The target is a RelE/StbE-family mRNA interferase toxin from Candidatus Uhrbacteria, part of a type II toxin-antitoxin system.

Target sequence: MMSVLQFTQHALNDLEVIPKNIAQRIVLKLEFYLSTNNPMRFAKALSGPLQGFSRFRIGDYRVIFEQNASGKIVIYTILRIKHRREIYE

Starting binder, a nanobody, with residues numbered sequentially along the chain: QVQLVESGGGLVQAGGSLRLSCAASGYTSRIAYVGWFRQAPGKEREGVAAMSLLAGRTLYADSVKGRFTISRDKGKNTVYLQMDSLKPEDTATYYCAAALLGGGNNAFNQWGQGTQVTVSS

A model of the two together, with the target as the first chain:
């Protein structure tokens, strides 16, 4: 099973306002999770209005994503990348 | 847009080797993954190997692990598939594909025209 990382345009915009070195670390950490046998071990499922989405926590950032399968490919689509303080605003 | 051109296909005896190349052009800075897919007549297209250009992570189908190796050159515009210990079951049209950033749930959204690999017994 191949696990690939994708981003929505909204998530790409989120990355653009994050300092470059931090954004690179976030992307590398996401790829590391996908390299493991169970990336969902690092995630928490969200509930209520966000049911069906999950999040990773990477440093001070929360990465909201969904997981979909297309044939033998599992796609981890990043929806939002927010600093923990921005989420509470 | 990105254009992908495959080369290196051909006819080879079982147990032999081929090296496929995928040359990318256009707006290549937006490529997150390059992958190789194959389709034999009457079968669904299947993923063979892929490489993250974000982190260098490589992925392989179980059927090719240990026999195929994906790599790229230093210029980052060409991705290779080294195919060793080829079997008749590897006979297919091989496609290079790219996953562009911003594709959402459409993982691989750019495709080459394909190159034929035929492995005779």
């Amino acid at each position: 099973m191949m696990s690939v990382l994708q981003f929505t345009q909204h998530a790409l915009n989120d990355l653009e306002v994050i300092p470059k070195n931090i954004a690179q670390r976030i992307v590398l950490k996401l790829e590391f999770y996908l390299s493991t046998n169970n990336p969902m071990r690092f995630a928490k499922a969200l509930s209520g209005p966000l049911q069906g989405f999950s999040r990773f926590r990477i440093g001070d950032y929360r990465v909201i994503f969904e997981q979909n399968a297309s044939g033998k490919i599992v796609i981890y689509t990043i929806l939002r990348i927010k600093h923990r303080r921005e989420i509470y605003e | 847009q990105v254009q992908l051109v495959e080369s290196g296909g051909g006819l080879v005896q079982a147990g032999g080797s081929l090296r496929l190349s995928c040359a990318a052009s256009g707006y290549t800075s937006r490529i997150a993954y390059v992958g190789w897919f194959r389709q034999a007549p009457g079968k669904e297209r299947e993923g063979v190997a892929a490489m993250s250009l974000l982190a260098g992570r490589t992925l392989y189908a179980d059927s090719v692990k240990g026999r195929f190796t994906i790599s790229r050159d230093k210029g980052k515009n060409t991705v290779y598939l080294q195919m060793d210990s080829l079997k008749p079951e590897d006979t297919a049209t091989y496609y290079c594909a790219a996953a562009l950033l911003g594709g959402g749930n459409n993982a691989f959204n750019q495709w080459g025209q394909g190159t034929q690999v035929t492995v005779s017994s």

Every structure and every outcome below is computed, by comparing what a predictive model makes of each interface; nothing here is measured.

Problem: Leu54 sits in the binder's second loop (CDR2) and packs on Val27, in a target helix. Step one is the replacement Leu54→Phe. Should we expect this variant to bind the target worse than the parent sequence, meaning the best design so far?

Solution: Yes, it is predicted to bind worse, so Leu54 stays. Phe54 actually touches more of the target, packing on Phe7, Val27 and Glu31, but elsewhere the binder's Asn105 loses its hydrogen bond to Glu66. The larger ring may fit only at the expense of contacts further away.

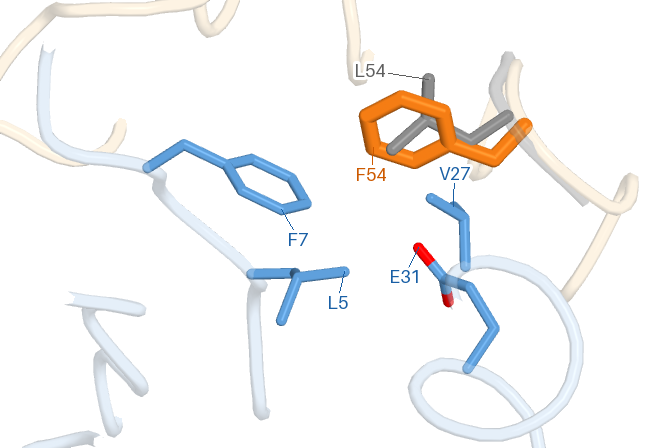
Leu54→Phe near target residues Leu5, Phe7, Val27 and Glu31, with the old side chain gray, the new one orange and the target blue. Only one of the repeated predictions is pictured each time, with dashes for its possible hydrogen bonds; the description keeps to bonds found in a majority of the models.

Problem: This step makes three replacements: Val34→Met in CDR1, and Gly103→Ser and Asn105→Arg in CDR3. Val34 has no steady contact with the target. Gly103 gives a backbone hydrogen bond to Gln6, and Asn105 hydrogen-bonds to Glu66, Asn68 and Thr77. Would the set be considered affinity-maturing?

Solution: Yes, it is predicted to mature affinity, and all three replacements join the parent sequence. The contacts do not explain why: Met34 still has no steady contact, Ser103 only grazes Gln6 and Phe7, Arg105 lies lightly against Ile75, and Leu101 stops packing on Leu12. Since the three arrive together, none can be credited alone.

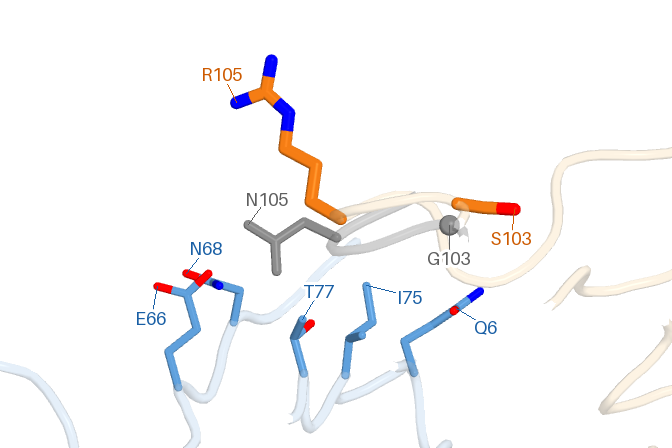
Gly103→Ser and Asn105→Arg near target residues Gln6, Glu66, Asn68, Ile75 and Thr77.

Problem: Tyr33, in CDR1, packs on the target's Val4 and Leu5, hydrogen-bonds to the backbone of Leu5, and hydrogen-bonds to Glu31. Is the predicted effect of Tyr33→Val on affinity positive, negative or null?

Solution: Negative, and by a large margin; Tyr33 is kept. The model finds no dependable placement for Val33, so there are no new contacts to read. A likely reason is that valine is small and nonpolar: it has no aromatic ring and no side-chain group that can hydrogen-bond.

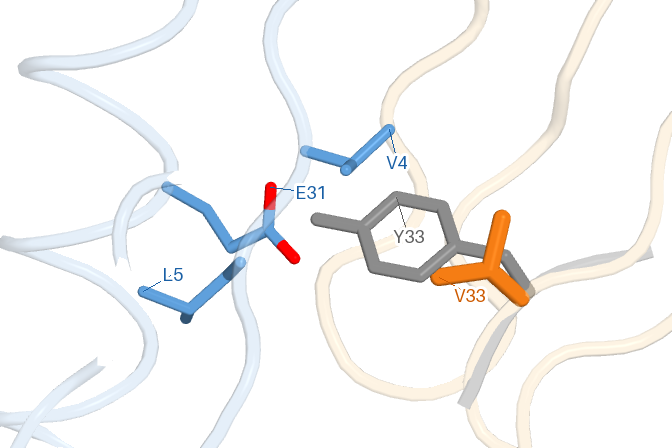
Tyr33→Val, laid onto the earlier design's pose, near target residues Val4, Leu5 and Glu31.

Problem: Three CDR3 replacements come together: Leu100→Phe, Asn106→Asp and Ala107→Phe. Leu100 and Asn106 each give a backbone hydrogen bond to the target's Gln6, while Ala107 packs on Ile75. Which describes the variant better, a stronger predicted binder than the parent sequence or a weaker one?

Solution: A weaker one, so the parent sequence is unchanged. Phe107 packs on Val4, Leu5 and Gln6, and Leu101 gains a backbone-to-backbone hydrogen bond with Phe7, but positions 100 and 106 no longer hold the target steadily. The lost backbone bonds to Gln6 may outweigh the added packing, though the three changes cannot be separated.

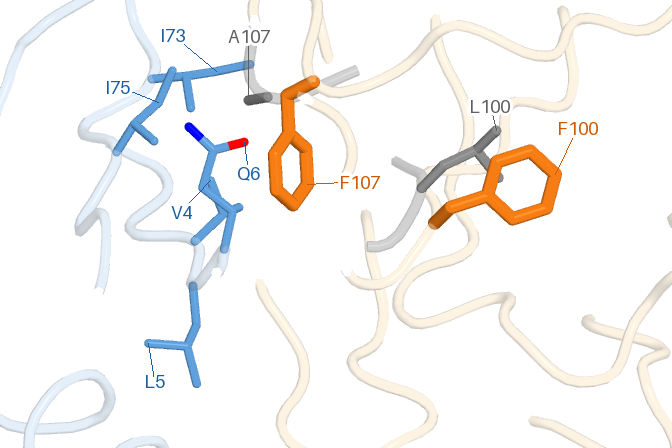
Leu100→Phe and Ala107→Phe near target residues Val4, Leu5, Gln6, Ile73 and Ile75.

Problem: Arg57, in CDR2, forms a salt bridge with Glu31, hydrogen-bonds to the backbone of Ser3, and packs on Leu34 and Ser35. Would Arg57→Asn hurt the binder's predicted grip on the target?

Solution: Yes, it is predicted to weaken binding greatly, and Arg57 stays. No trustworthy position emerges for Asn57. Asparagine is shorter and carries no charge, so it cannot replace the salt bridge to Glu31, which probably accounts for much of the loss.

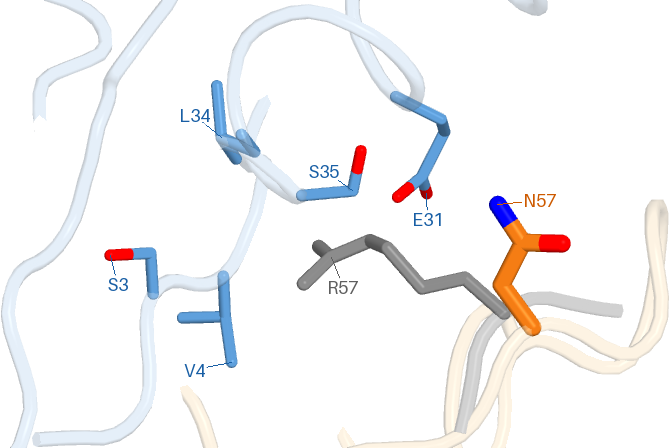
Arg57→Asn, laid onto the earlier design's pose, near target residues Ser3, Val4, Glu31, Leu34 and Ser35.

Problem: Gly104, in CDR3, has only slight contact with the target's Gln6 and Thr77. If we are choosing which designs to keep, should Gly104→Phe be expected to bind worse than the parent sequence?

Solution: No, it is predicted to bind about the same. With no gain to justify it, the replacement is not carried forward. Phe104 packs on Thr8, Glu66, Thr77 and Leu79, and Leu101 packs on Leu12 again. Why so much new contact brings no predicted benefit is not evident from the contacts.

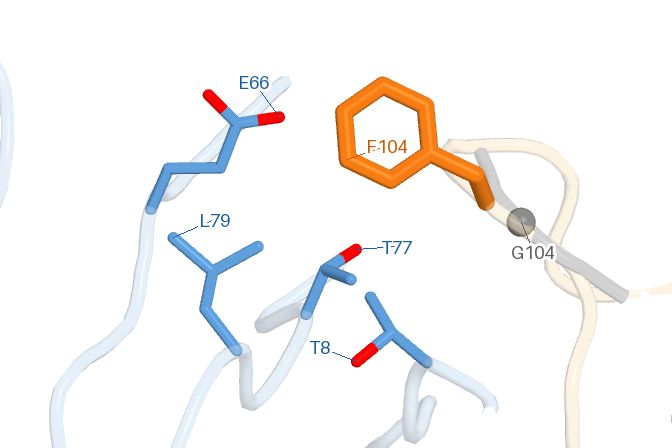
Gly104→Phe near target residues Thr8, Glu66, Thr77 and Leu79.

Problem: Three CDR2 replacements are made at once: Ala50→Gln, Ser52→Trp and Arg57→Tyr. Ala50 lightly touches the target's Met2, Ser52 hydrogen-bonds to Glu31, and Arg57 has the salt bridge and packing already described. Would this be an affinity-maturing change?

Solution: No, it is predicted to erode affinity severely, and none of the three is kept. The model cannot place any of the new side chains reliably. Tyrosine lacks arginine's positive charge, so losing the salt bridge to Glu31 is a plausible contributor, but the shares of the other two remain unknown.

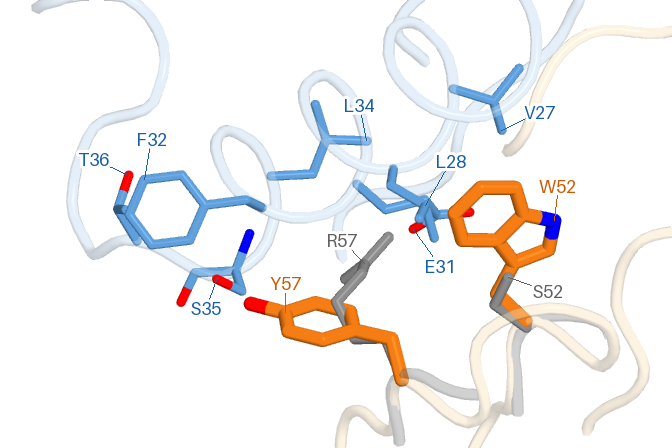
Ser52→Trp and Arg57→Tyr, laid onto the earlier design's pose, near target residues including Val27, Glu31, Leu34 and Ser35.

Problem: Now Ala50 changes by itself. It is a small CDR2 residue with only a light touch on Met2. Is the predicted effect of Ala50→Tyr on affinity positive, negative or null?

Solution: Negative, and strongly so; Ala50 remains. Yet Tyr50 packs on Met2, Ser3 and Val4 and hydrogen-bonds to the backbone of Ser3, while Leu59 stops packing on Ser3. The contact changes alone do not account for so large a drop. Perhaps the bulky ring crowds a place suited to a small residue.

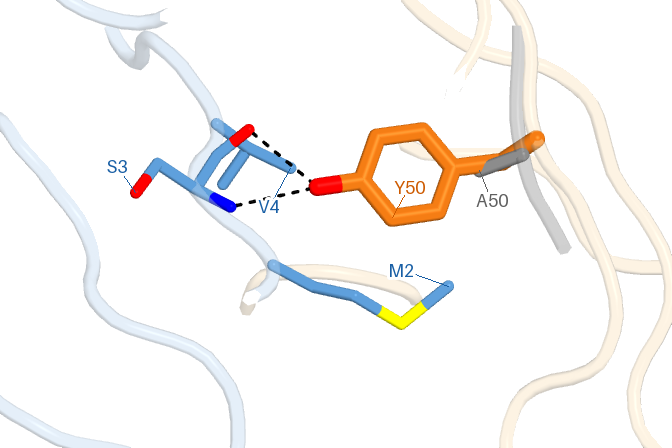
Ala50→Tyr near target residues Met2, Ser3 and Val4.

Problem: Ala55, in CDR2, packs on Glu31, the acidic helix residue that Tyr33, Ser52 and Arg57 also engage. Which describes Ala55→Ser better, a stronger predicted binder than the parent sequence or a weaker one?

Solution: A stronger one, and Ser55 enters the parent sequence. It still packs on Glu31 and now hydrogen-bonds to it as well. Serine is only slightly larger than alanine but polar, so the likely gain is a bond to an acidic neighbor at little cost in space.

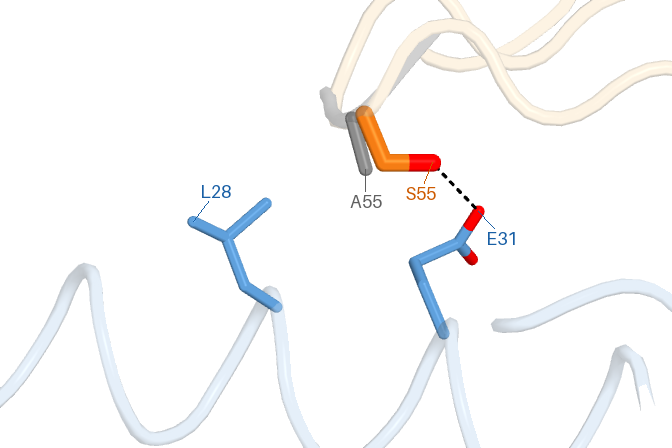
Ala55→Ser near target residues Leu28 and Glu31.

Problem: Ser52, also in CDR2, hydrogen-bonds to the target's Glu31. Threonine keeps serine's hydroxyl group and adds a methyl. Would Ser52→Thr hurt the predicted grip on the target?

Solution: Yes, it is predicted to weaken binding greatly, so Ser52 stays. Thr52 has no clear resting place in the model, and there are no contacts to explain the result. Because the hydroxyl is still present, the extra bulk is the natural suspect, but that is only an inference.

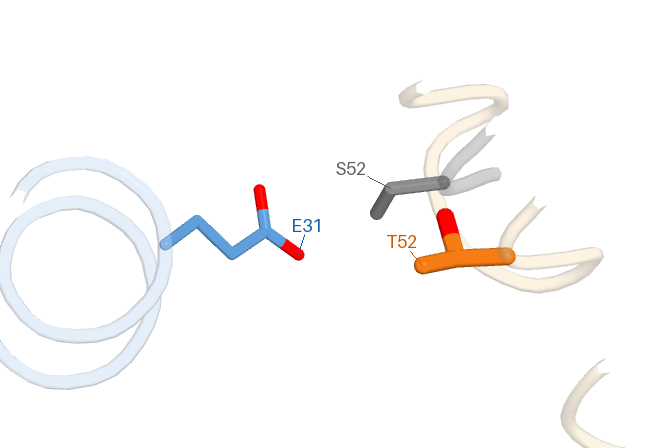
Ser52→Thr near target residue Glu31.

Problem: Two CDR2 replacements are paired, Leu54→Phe and Arg57→Tyr. Leu54 packs on the target's Val27; Arg57 bonds to Glu31 and the backbone of Ser3, and packs on Glu31, Leu34 and Ser35. Should this variant be expected to bind worse than the parent sequence?

Solution: Yes, far worse by prediction, and the parent sequence stands. Neither new side chain is placed with any certainty. Phe54 alone was already predicted to be worse in an earlier parent, and Tyr57 removes a positive charge facing Glu31, so both may contribute.

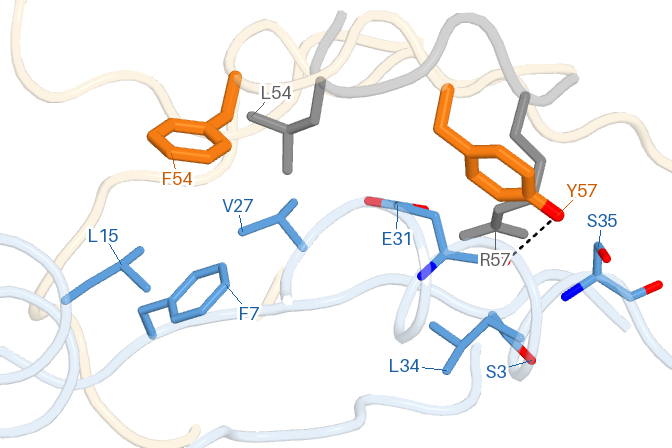
Leu54→Phe and Arg57→Tyr near target residues including Ser3, Phe7, Val27, Glu31 and Leu34.

Problem: Tyr33→Val in CDR1 is combined with Gly104→Phe and Ala107→Tyr in CDR3. Tyr33 packs on Val4 and Leu5 and hydrogen-bonds to Glu31 and the backbone of Leu5. Gly104 makes only glancing contacts, and Ala107 packs on Ile75. Would the set be considered affinity-maturing?

Solution: No, it is predicted to erode affinity badly, and nothing is carried forward. The model gives no reliable placement for the three new residues. Tyr33→Val alone was heavily penalized before, whereas Gly104→Phe alone was neutral, so losing the tyrosine is a likely cause. The effect of Tyr107 cannot be isolated.

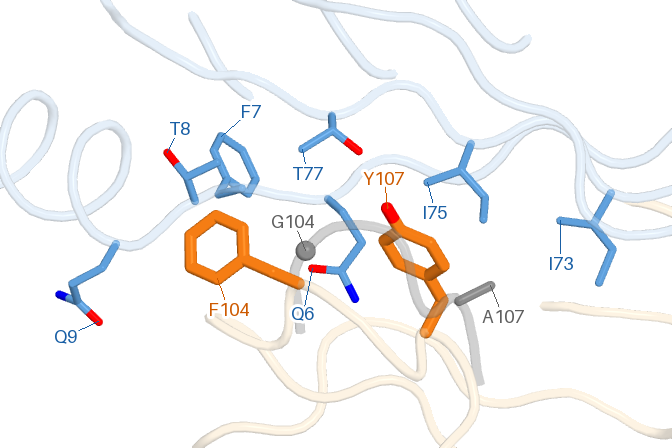
Gly104→Phe and Ala107→Tyr, laid onto the earlier design's pose, near target residues including Gln6, Phe7, Ile73, Ile75 and Thr77.

Problem: Leu54→Phe returns, this time with Ser55→Ala. Leu54 packs on the target's Val27, while Ser55 both packs on and hydrogen-bonds to Glu31. Is the predicted effect on affinity positive, negative or null?

Solution: Negative, and large; both parent residues stay. Phe54 merely brushes Val27 and Leu28, and Ala55 still packs on Glu31 but without the hydrogen bond. Alanine has no polar side-chain group to replace it, a probable part of the loss, though the pair cannot be divided precisely.

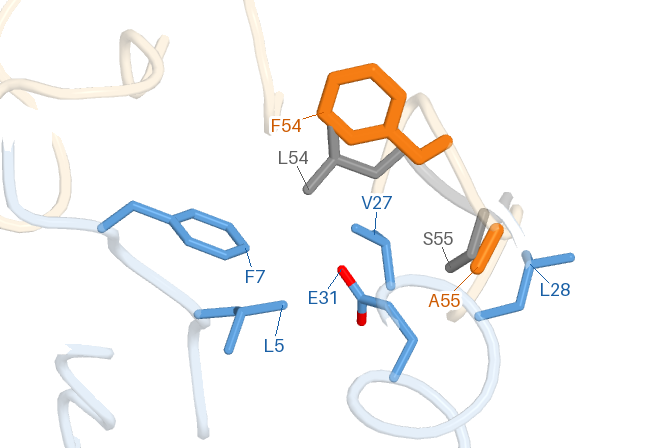
Leu54→Phe and Ser55→Ala near target residues Leu5, Phe7, Val27, Leu28 and Glu31.

Problem: Three loops change together: Arg30→Asn in CDR1, Leu59→Phe in CDR2 and Leu100→Phe in CDR3. Arg30 lies lightly against the target's Leu12, Leu59 packs on Met2 and Ser3, and Leu100 gives a backbone hydrogen bond to Gln6. Is the variant better described as a stronger predicted binder or a weaker one?

Solution: A much weaker one, and all three are dropped. None of the new residues settles into a dependable position. No step tests any of these replacements alone, so the cause stays open.

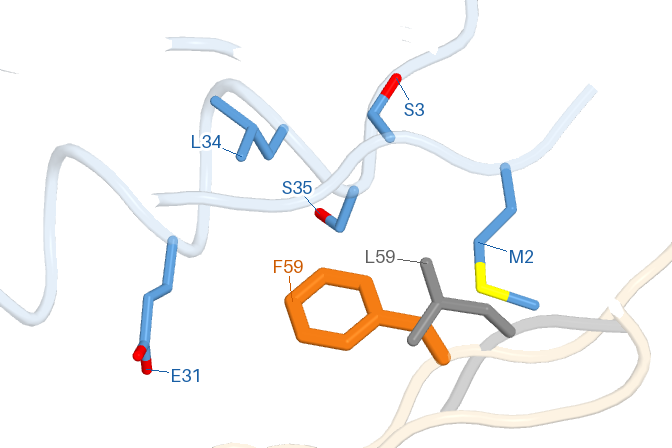
Leu59→Phe near target residues Met2, Ser3, Glu31, Leu34 and Ser35.

Problem: Arg57 is tested alone again, as Arg57→Leu. The arginine's contacts are its salt bridge with Glu31, its hydrogen bond to the backbone of Ser3, and packing on Glu31, Leu34 and Ser35. Would leucine hurt the predicted grip?

Solution: Yes, it is predicted to weaken binding greatly, and Arg57 is retained. Leu57 gets no confident placement. Leucine could offer greasy bulk but no charge and no hydrogen bond, which suggests that packing alone is not enough here.

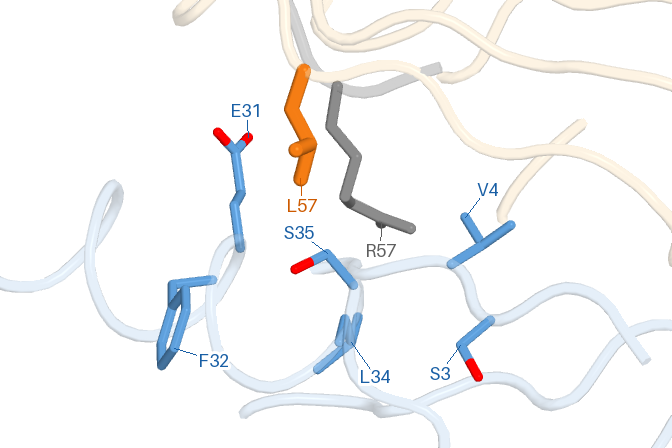
Arg57→Leu near target residues Ser3, Val4, Glu31, Phe32, Leu34 and Ser35.

Problem: Ala32→Gly in CDR1 is paired with Ser103→Leu in CDR3. Ala32 has no steady contact with the target, and Ser103 only skims Gln6 and Phe7. Should we expect this variant to bind worse than the parent sequence?

Solution: No, it is predicted to bind better, and both replacements are adopted. Neither Gly32 nor Leu103 touches the target steadily. The gains lie elsewhere: Arg30 hydrogen-bonds to Gln9 and packs on Leu12, and Leu101 adds packing on Gln6. Arg57 stops packing on Glu31 but keeps its salt bridge. The benefit may be indirect, and neither replacement can claim it alone.

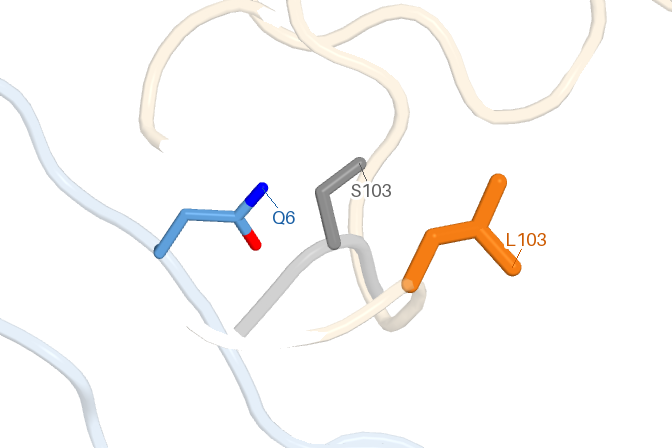
Ser103→Leu near target residue Gln6.

Problem: Ser55→Leu in CDR2 is joined by Leu101→Lys in CDR3. Ser55 packs on and hydrogen-bonds to the target's Glu31; Leu101 packs on Gln6, Phe7 and Leu12. Would this pair be considered affinity-maturing?

Solution: No, it is predicted to erode affinity sharply, and the parent sequence is unchanged. Neither new side chain is placed reliably. Leucine cannot hydrogen-bond to Glu31 through its side chain, and lysine brings a charge to a largely greasy contact. Either mismatch could matter; the step does not separate them.

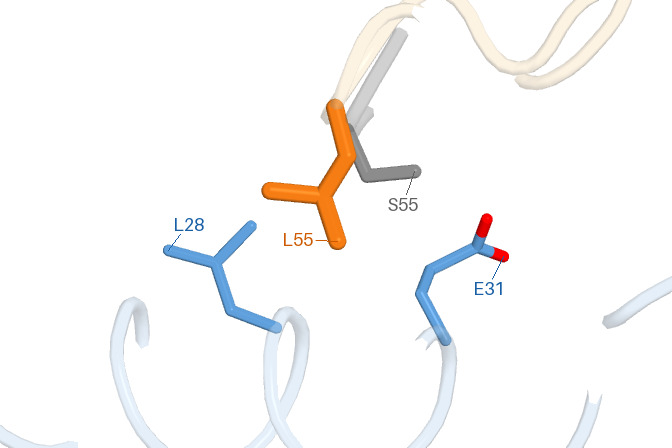
Ser55→Leu, laid onto the earlier design's pose, near target residues Leu28 and Glu31.

Problem: Tyr33→Leu in CDR1, Arg57→Glu in CDR2 and Asn109→Gln in CDR3 come together. Tyr33 and Arg57 both bond to the target's Glu31, and Asn109 barely reaches Gln6. Is the predicted effect on affinity positive, negative or null?

Solution: Negative, and large; none is kept. The model cannot position the new residues with confidence. Glu57 would put a negative charge where a positive one paired with Glu31, so repulsion between like charges is a likely factor. Leu33 also lacks tyrosine's hydroxyl. Their shares, and that of Gln109, are unresolved.

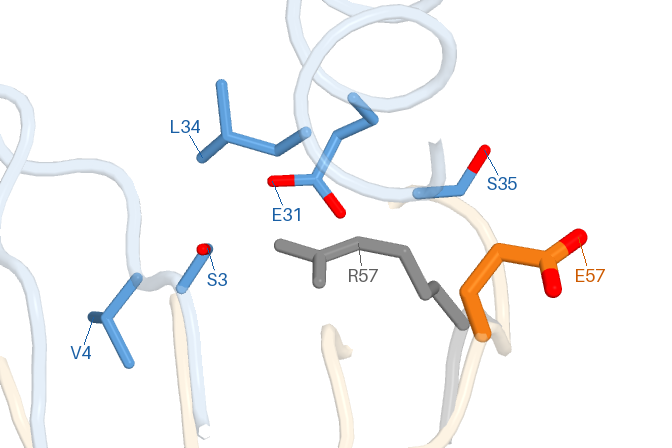
Arg57→Glu, laid onto the earlier design's pose, near target residues Ser3, Val4, Glu31, Leu34 and Ser35.

The overall best is therefore the parent sequence left by the Ala32→Gly and Ser103→Leu step. It differs from the start by Gly32, Met34, Ser55, Leu103 and Arg105, and is predicted to bind far better than the start. In its final model Arg105 forms a salt bridge with Glu66, a contact not seen when that arginine was introduced.

Final binder sequence: QVQLVESGGGLVQAGGSLRLSCAASGYTSRIGYMGWFRQAPGKEREGVAAMSLLSGRTLYADSVKGRFTISRDKGKNTVYLQMDSLKPEDTATYYCAAALLGLGRNAFNQWGQGTQVTVSS

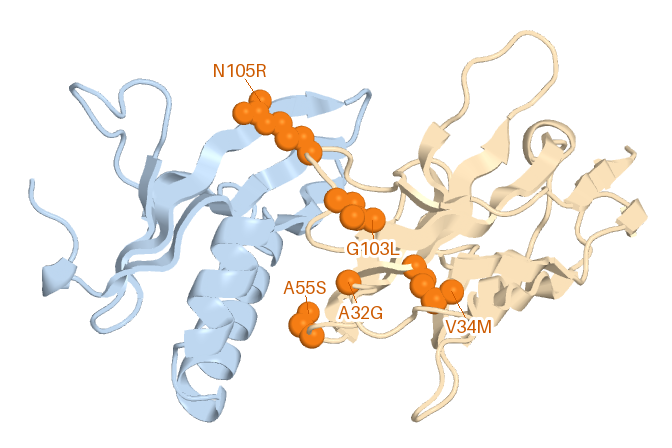
The whole final complex, with the target pale blue, the binder pale orange and the side chains that differ from the start shown as orange spheres.

What does this target want from a binder? The predictions favor building around Glu31, the acidic helix residue engaged by Tyr33, Ser52, Ser55 and Arg57. Position 57 needs a long, positively charged side chain: asparagine and leucine each fail alone, and tyrosine and glutamate appear only in failing combinations. Position 33 favors tyrosine, which combines an aromatic ring with a hydrogen-bonding group; valine fails alone, and leucine fails in company.

Small residues suit the rest of this patch. Serine is favored at 52, where even threonine is heavily penalized, and at 55, where it improves on alanine. Alanine is favored at 50, where tyrosine fails despite adding contacts. Leucine is the better choice at 54, since phenylalanine is worse alone and in both combinations.

In CDR3, the backbone bonds to Gln6 and Phe7 seem worth protecting, and a greasy Leu101 suits its neighbors, though its replacement was tested only alongside another. Position 104 tolerates phenylalanine without reward. Arg105 looks promising opposite Glu66, but it arrived with other changes.

The predictions advise against removing the positive charge at 57, adding bulk at 50 or 52, and assuming that more contact means tighter binding.